Interviewer: This site mixes charged side chains with tyrosines and isoleucines on a largely helical surface. How does a binder satisfy the charges while covering the greasy parts?

Designer: It needs polar partners and nonpolar bulk, each in a place where it fits. The target is a DUF357 domain-containing protein from unclassified Candidatus Bathyarchaeota, and the binder is a nanobody. Every structure and binding outcome here is a prediction from a modelled interface, not a measurement.

Interviewer: The target sequence is: MNSDNEVRPLVGRYISSIELALKDLKIRDSNSTLVEHNMELVIDAVKRYLSDAKYYQEIKKEAIALTSISYAEGLLDALRIMELVDFEWQRVDKS

The starting nanobody is: QVQLQESGGGLVQAGGSLRLSCAASGYSVSDLPNGWYRQAPGKEREFVAAILPDGSTSYADSVKGRFTISRDNAKNTVYLQMNSLKPEDTAVYYCAARRVGFVSGLYWGQGTQVTVSS

Modelled complex:
């Protein structure tokens, strides 16, 4: 559960990637008010789990933070795969 | 609905001890993460300690070994035992509770002043 902080850099990179994706995110054209509403609900959930991940990171529960941010990533990527939103994943890697 | 009330702050000499209490209502302290934060004048609020529903705890590096978070589920109260206090521990201390997952939120108490004299 709680590793020797090996997870900490991953949490930070994933949080940054989600924040960049949300900043650049474009909702694709929809001819349905219901679809637009449901996308907003999913995007709101992404933001809540991002907020949870930051909370767990703050309180030094890195493994739980990783779980929260991974769930947020999955929700957002599902929207991208379904072509409901546009963005490109950007990763902060050390080379 | 969630309400948090801190008590136990005051003036204490460096090296001394103080115990803060946070009486909670609107939820059970065993069901949510609970924690303590502090804010010194001119600084941002910072994490001090947390206790999770499973009983695990976490501490800021600056207080580890000196502060202990605990809870009493029967009294629905969270505690912060502060030992070996230093002047740099002087701050307003806030109790907090966090809802996570599908319903996310952060709830704060009103704060209690802790002043550590040299």
């Amino acid at each position: 559960m709680n590793s020797d902080n090996e997870v900490r850099p991953l949490v930070g990179r994933y949080i940054s990637s989600i924040e960049l994706a949300l900043k650049d995110l474009k909702i694709r054209d929809s001819n349905s008010t219901l679809v637009e509403h449901n996308m907003e609900l999913v995007i709101d959930a992404v933001k809540r789990y991002l907020s949870d991940a930051k909370y767990y990171q703050e309180i030094k529960k890195e493994a739980i933070a990783l779980t929260s941010i991974s769930y947020a990533e999955g929700l957002l990527d599902a929207l991208r795969i379904m072509e409901l939103v546009d963005f490109e994943w950007q990763r902060v890697d050390k080379s | 609905q969630v309400q948090l009330q801190e008590s136990g702050g005051g003036l204490v000499q460096a090296g001394g001890s103080l115990r803060l209490s946070c009486a909670a209502s609107g939820y059970s302290v065993s069901d949510l993460p609970n924690g303590w934060y502090r804010q010194a004048p001119g600084k941002e609020r910072e994490f001090v300690a947390a206790i999770l529903p499973d009983g695990s705890t976490s501490y800021a590096d600056s207080v580890k070994g000196r502060f202990t978070i605990s809870r009493d589920n029967a009294k629905n109260t969270v505690y912060l035992q502060m030992n070996s206090l230093k002047p740099e521990d002087t701050a307003v201390y806030y109790c907090a509770a966090r809802r996570v997952g599908f319903v996310s939120g952060l709830y704060w108490g009103q704060g209690t002043q802790v002043t550590v004299s040299s």

Numbering is sequential along each chain, with no antibody scheme, and the template is the best design so far. What does A50L do?

Designer: The binder's Ala50, in CDR2, rests against target Ile59. Leucine is predicted to be strongly deleterious. No reliable pose emerges, which suggests too little room for the larger side chain.

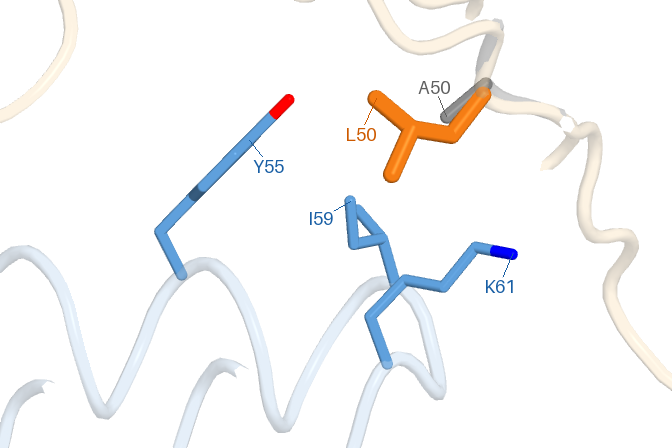
A50L laid onto the template's pose near target Tyr55, Ile59 and Lys61, with the old side chain gray, the new one orange and target residues blue. Each close-up shows one of several predicted models, with close polar atoms joined by dashes; the text counts only contacts that most of the models share.

Interviewer: What about V100I, in CDR3?

Designer: The binder's Val100 lies against target Asp52 and Tyr56. With isoleucine, predicted affinity rises, and this mutant becomes the template. Ile100 contacts target Tyr55 and Tyr56, so the extra carbon probably favors the aromatic rings over the acid. Nearby, the binder's Gly101 gains a backbone hydrogen bond to target Arg48, and its Val103 meets target Lys47 and Arg48. In exchange, binder Ser104 lets go of target Arg48 and Asp52, and binder Phe47 leaves target Glu58.

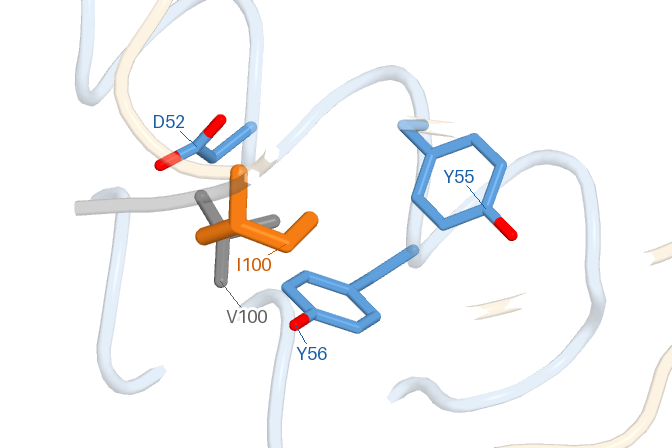
V100I with target Asp52, Tyr55 and Tyr56.

Interviewer: How does S58T fare?

Designer: The binder's Ser58, in CDR2, hydrogen-bonds to the backbone of target Ile59. Threonine is expected to hurt, so serine stays. The bond survives, Thr58 touches target Lys61, and binder Leu106 settles against target Tyr55, but binder Thr57 loses its backbone hydrogen bond to Lys61. The added methyl may disturb how CDR2 lies against the target.

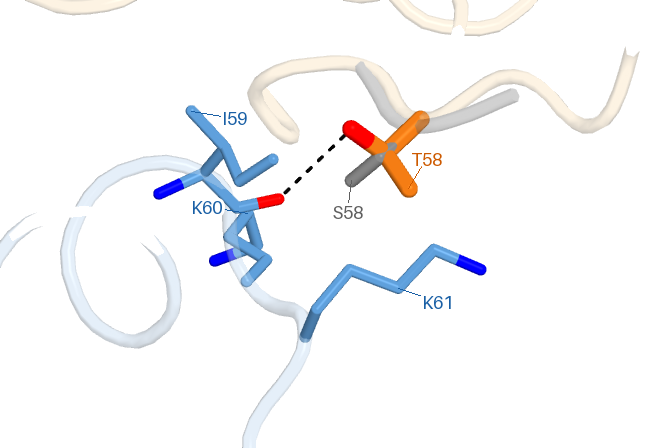
S58T with target Ile59, Lys60 and Lys61.

Interviewer: And its neighbor, with T57Q?

Designer: The binder's Thr57 holds target Lys61 through a backbone hydrogen bond. The replacement is predicted to be neutral and is not kept. Gln57 makes the same bond, as one might expect of a contact that needs no side chain.

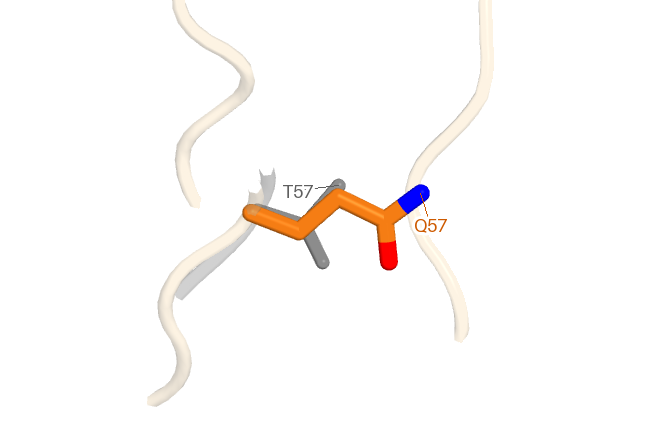
T57Q, with no target residue close enough to be drawn.

Interviewer: What happens with S56N?

Designer: The binder's Ser56, also in CDR2, only grazes target Lys61 in this template. Predicted affinity hardly moves, and serine remains. Asparagine is just as loosely engaged with that lysine, so its amide apparently finds nothing useful to do.

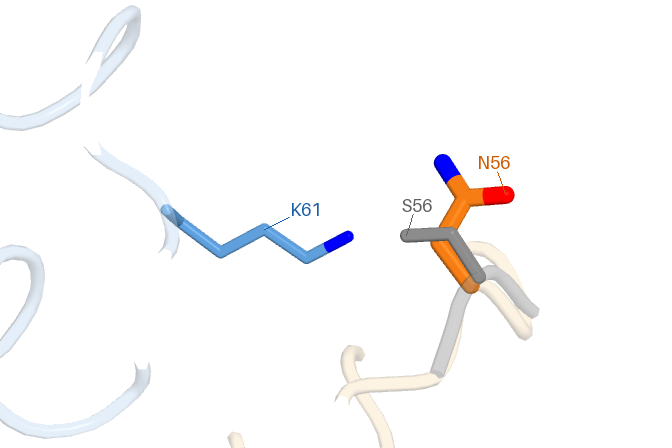
S56N with target Lys61.

Interviewer: Over in CDR1, what does P33L do?

Designer: The binder's Pro33 sits against target Tyr55. The modelled interaction gets much weaker with leucine, and the mutant is dropped. It has no dependable pose to inspect. Leucine reaches farther than the compact proline ring and may crowd the tyrosine.

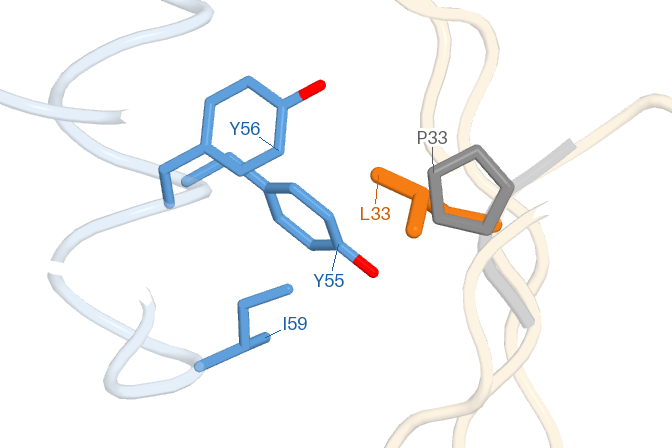
P33L with target Tyr55, Tyr56 and Ile59.

Interviewer: What is the prediction for G101N?

Designer: The binder's Gly101, in CDR3, makes backbone hydrogen bonds to target Arg48 and Asp52. Asparagine is far inferior by the score, so glycine stays. The complex cannot be placed with confidence. I infer that the loop runs too close to the helix for a side chain, or needs a bend that glycine makes easily.

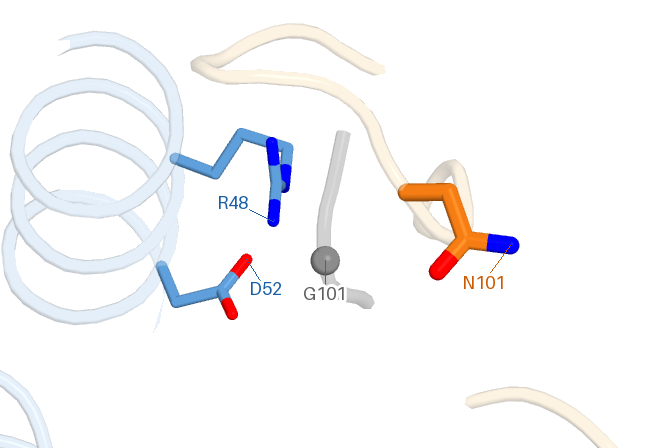
G101N laid onto the template's pose near target Arg48 and Asp52.

Interviewer: How about S58R?

Designer: This removes the binder's hydroxyl beside the backbone of target Ile59. Predicted affinity falls sharply, and the template stands. No trustworthy pose results. Arginine is long and would bring positive charge near target Lys60 and Lys61, but since neutral threonine also does worse, size may be the shared problem.

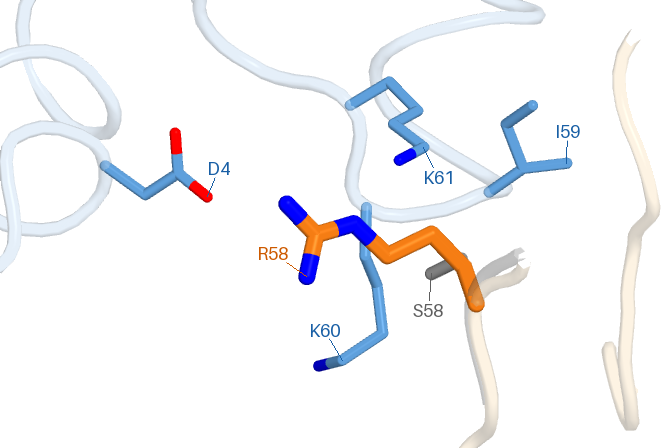
S58R laid onto the template's pose near target Asp4, Ile59, Lys60 and Lys61.

Interviewer: What does R98F change?

Designer: The binder's Arg98, in CDR3, forms a salt bridge with target Asp52, hydrogen-bonds to the side chain and backbone of target Ser51, and leans on target Tyr55. Phenylalanine is expected to hurt badly and is not adopted. The model finds no convincing arrangement. A phenyl ring could cover a tyrosine, but it offers neither charge nor hydrogen-bond donors, which probably explains the loss.

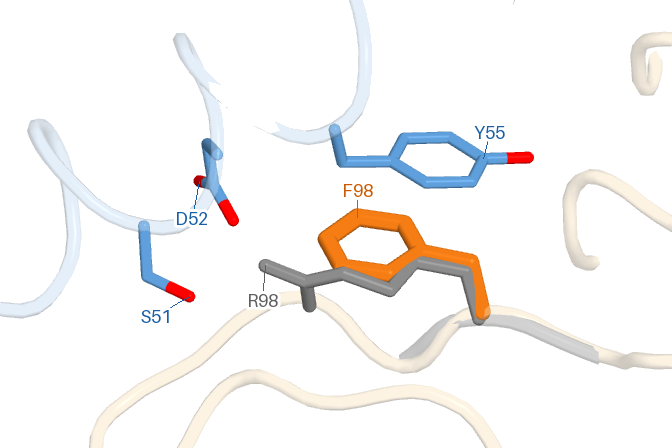
R98F laid onto the template's pose near target Ser51, Asp52 and Tyr55.

Interviewer: And F102T, in the same loop?

Designer: The binder's Phe102 merely brushes target Arg48, Ser51 and Asp52. Threonine is predicted to be beneficial and joins Ile100 in the template. Thr102 makes a backbone hydrogen bond to Ser51. Shedding a bulky, little-used ring may let the main chain settle against this polar stretch of helix.

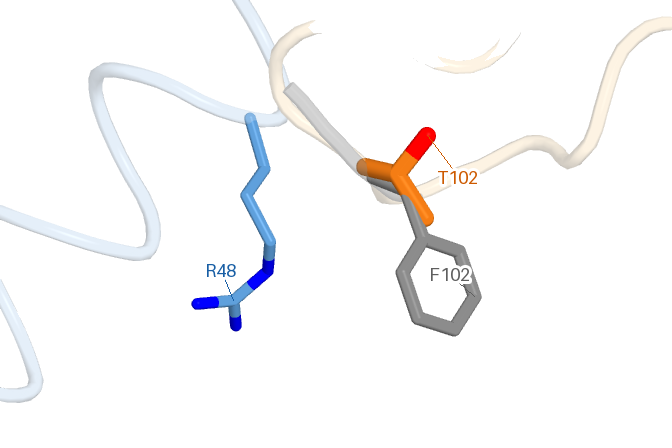
F102T with target Arg48.

Interviewer: How does S58T behave on this template?

Designer: The binder's Ser58 still bonds to the backbone of target Ile59. With threonine the modelled interaction gets weaker, so it is set aside again. Thr58 keeps the bond and now also presses on Ile59, while binder Thr57 again loses its bond to target Lys61. Extra contact does not seem to repay extra bulk here.

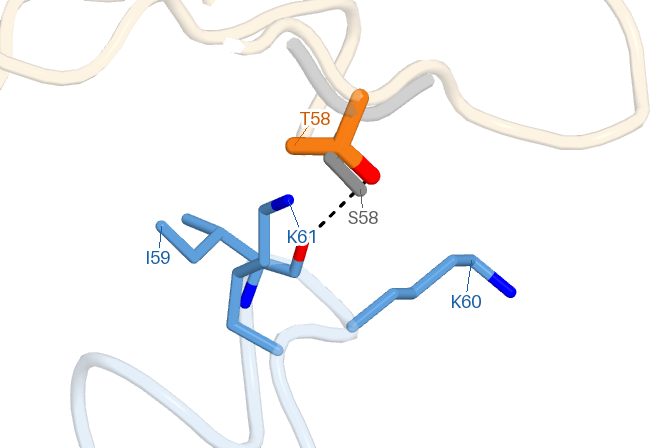
S58T with target Ile59, Lys60 and Lys61.

Interviewer: What about a large aromatic, S56W?

Designer: The binder's Ser56 has only its glancing contact with target Lys61. The mutant is about level by the score and is not carried forward. Trp56 lies against target Ile59 and Lys61, but binder Phe47 leaves target Lys60, and the bond from binder Thr57 to Lys61 disappears. Gains and losses may cancel. It also warns against blaming that lost bond alone for the S58T results.

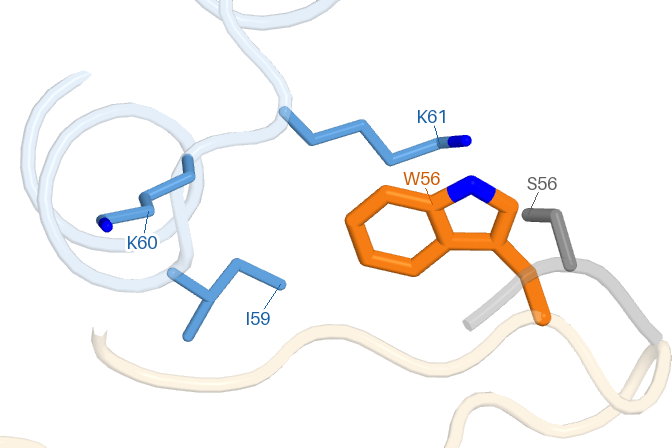
S56W with target Ile59, Lys60 and Lys61.

Interviewer: What does G101Y do?

Designer: The binder's Gly101 still ties its backbone to target Arg48 and Asp52. Tyrosine is predicted to be severely deleterious and is discarded. No credible pose appears. A ring would need even more of the space that asparagine seems to lack.

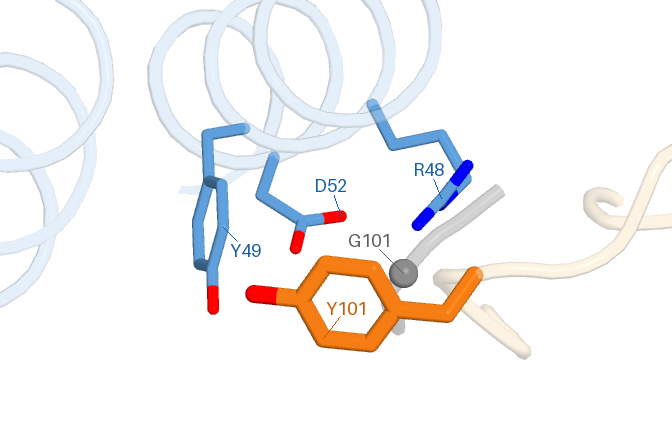
G101Y laid onto the template's pose near target Arg48, Tyr49 and Asp52.

Interviewer: And a smaller side chain, G101V?

Designer: The same backbone bonds to target Arg48 and Asp52 are at stake. Predicted affinity falls steeply, and glycine is retained. The pose is again unresolved. Polar, aromatic and branched replacements all fare alike, pointing to space or backbone shape more than side-chain chemistry.

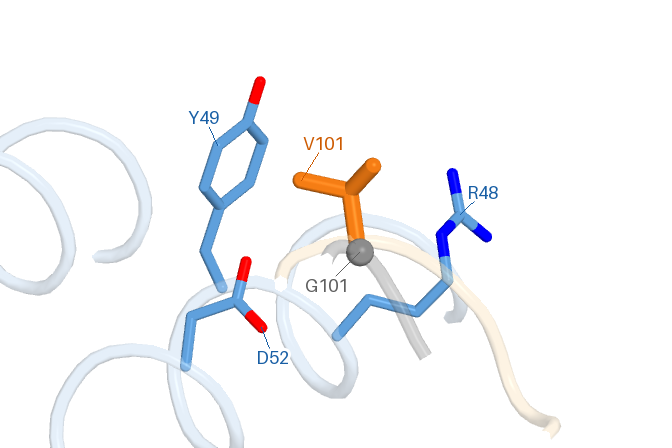
G101V laid onto the template's pose near target Arg48, Tyr49 and Asp52.

Interviewer: How does P33V compare with the template?

Designer: The binder's Pro33 is still resting on target Tyr55. Valine leaves the modelled interaction essentially unchanged, so proline stays. Val33 keeps that contact, although binder Val103 loses a backbone hydrogen bond to target Ser51. Taken with leucine, this suggests that compactness matters more than the proline ring itself.

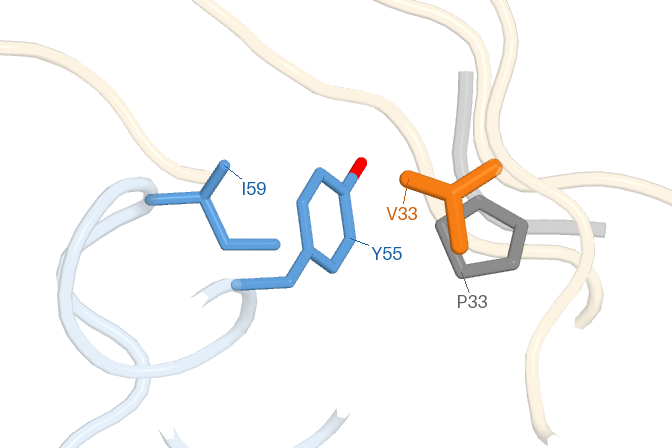
P33V with target Tyr55 and Ile59.

Interviewer: What comes of L106R?

Designer: The binder's Leu106, in CDR3, makes only marginal contact with target Tyr55 and Glu58. Arginine is expected to help, and the template takes it on. Arg106 forms a salt bridge with Glu58. Its length and positive charge probably engage an acid that leucine cannot pair with.

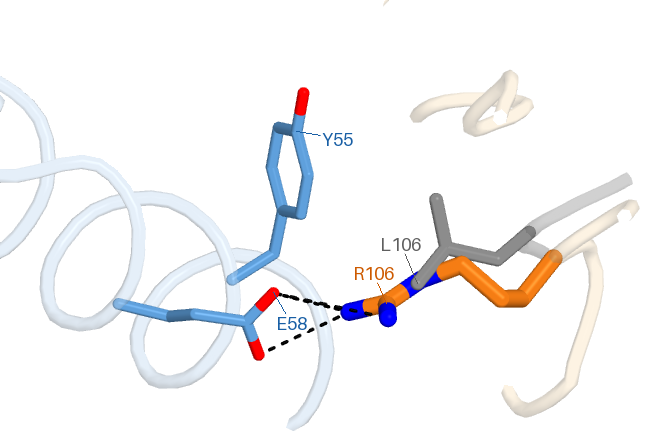
L106R with target Tyr55 and Glu58.

Interviewer: And T57Q in this setting?

Designer: The binder's Thr57 still meets target Lys61 through the backbone. Predicted affinity stays about the same, and threonine is kept. Gln57 preserves the hydrogen bond, so the side chain again appears to matter little.

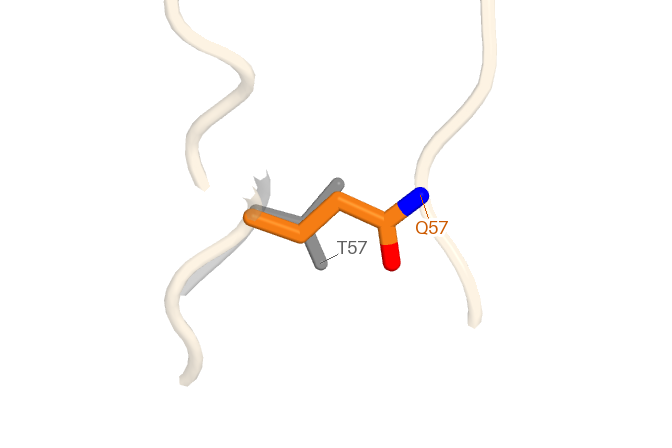
T57Q, with no target residue near enough to be shown.

Interviewer: Which design comes out best overall?

Designer: The one carrying V100I+F102T+L106R. It is far superior to the start by the score, though its predicted interface is only moderately confident. In this model the backbone bond to target Ser51 comes from binder Val103 rather than Thr102, so the fine detail of that loop is uncertain.

Its sequence is: QVQLQESGGGLVQAGGSLRLSCAASGYSVSDLPNGWYRQAPGKEREFVAAILPDGSTSYADSVKGRFTISRDNAKNTVYLQMNSLKPEDTAVYYCAARRIGTVSGRYWGQGTQVTVSS

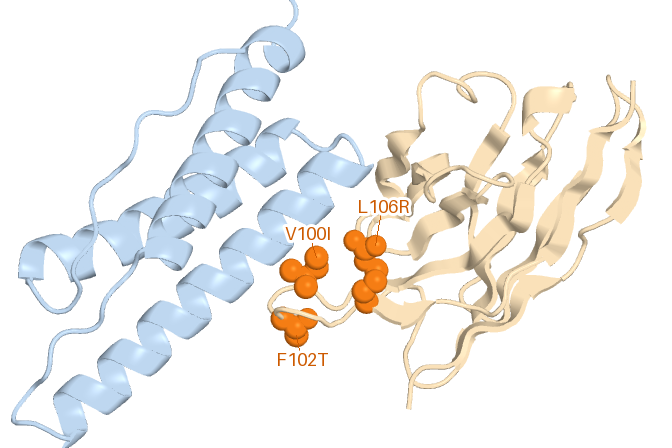
The whole final complex, with the target pale blue, the binder pale orange and the side chains that differ from the start as orange spheres.

Interviewer: So what does this target want from a binder?

Designer: The predictions favor positive partners for its acids: binder Arg98 at target Asp52 and Ser51, and binder Arg106 at target Glu58, which binder Tyr37 also hydrogen-bonds. They favor fitted nonpolar side chains, with binder Ile100 across target Tyr55 and Tyr56, compact proline or valine at binder position 33, and binder Ala50 against target Ile59. The binder's Phe47, Leu52 and Val103 add packing, though no replacement tests them.

Where the chains approach closely, the predictions favor small residues in the binder: glycine at 101, serine at 58, and threonine over phenylalanine at 102. Its positions 56 and 57 tolerate the replacements tried, without predicted gain. The changes to avoid are leucine at 33 or 50, added bulk at 58 or 101, and trading the charge and hydrogen bonds of Arg98 for a nonpolar ring.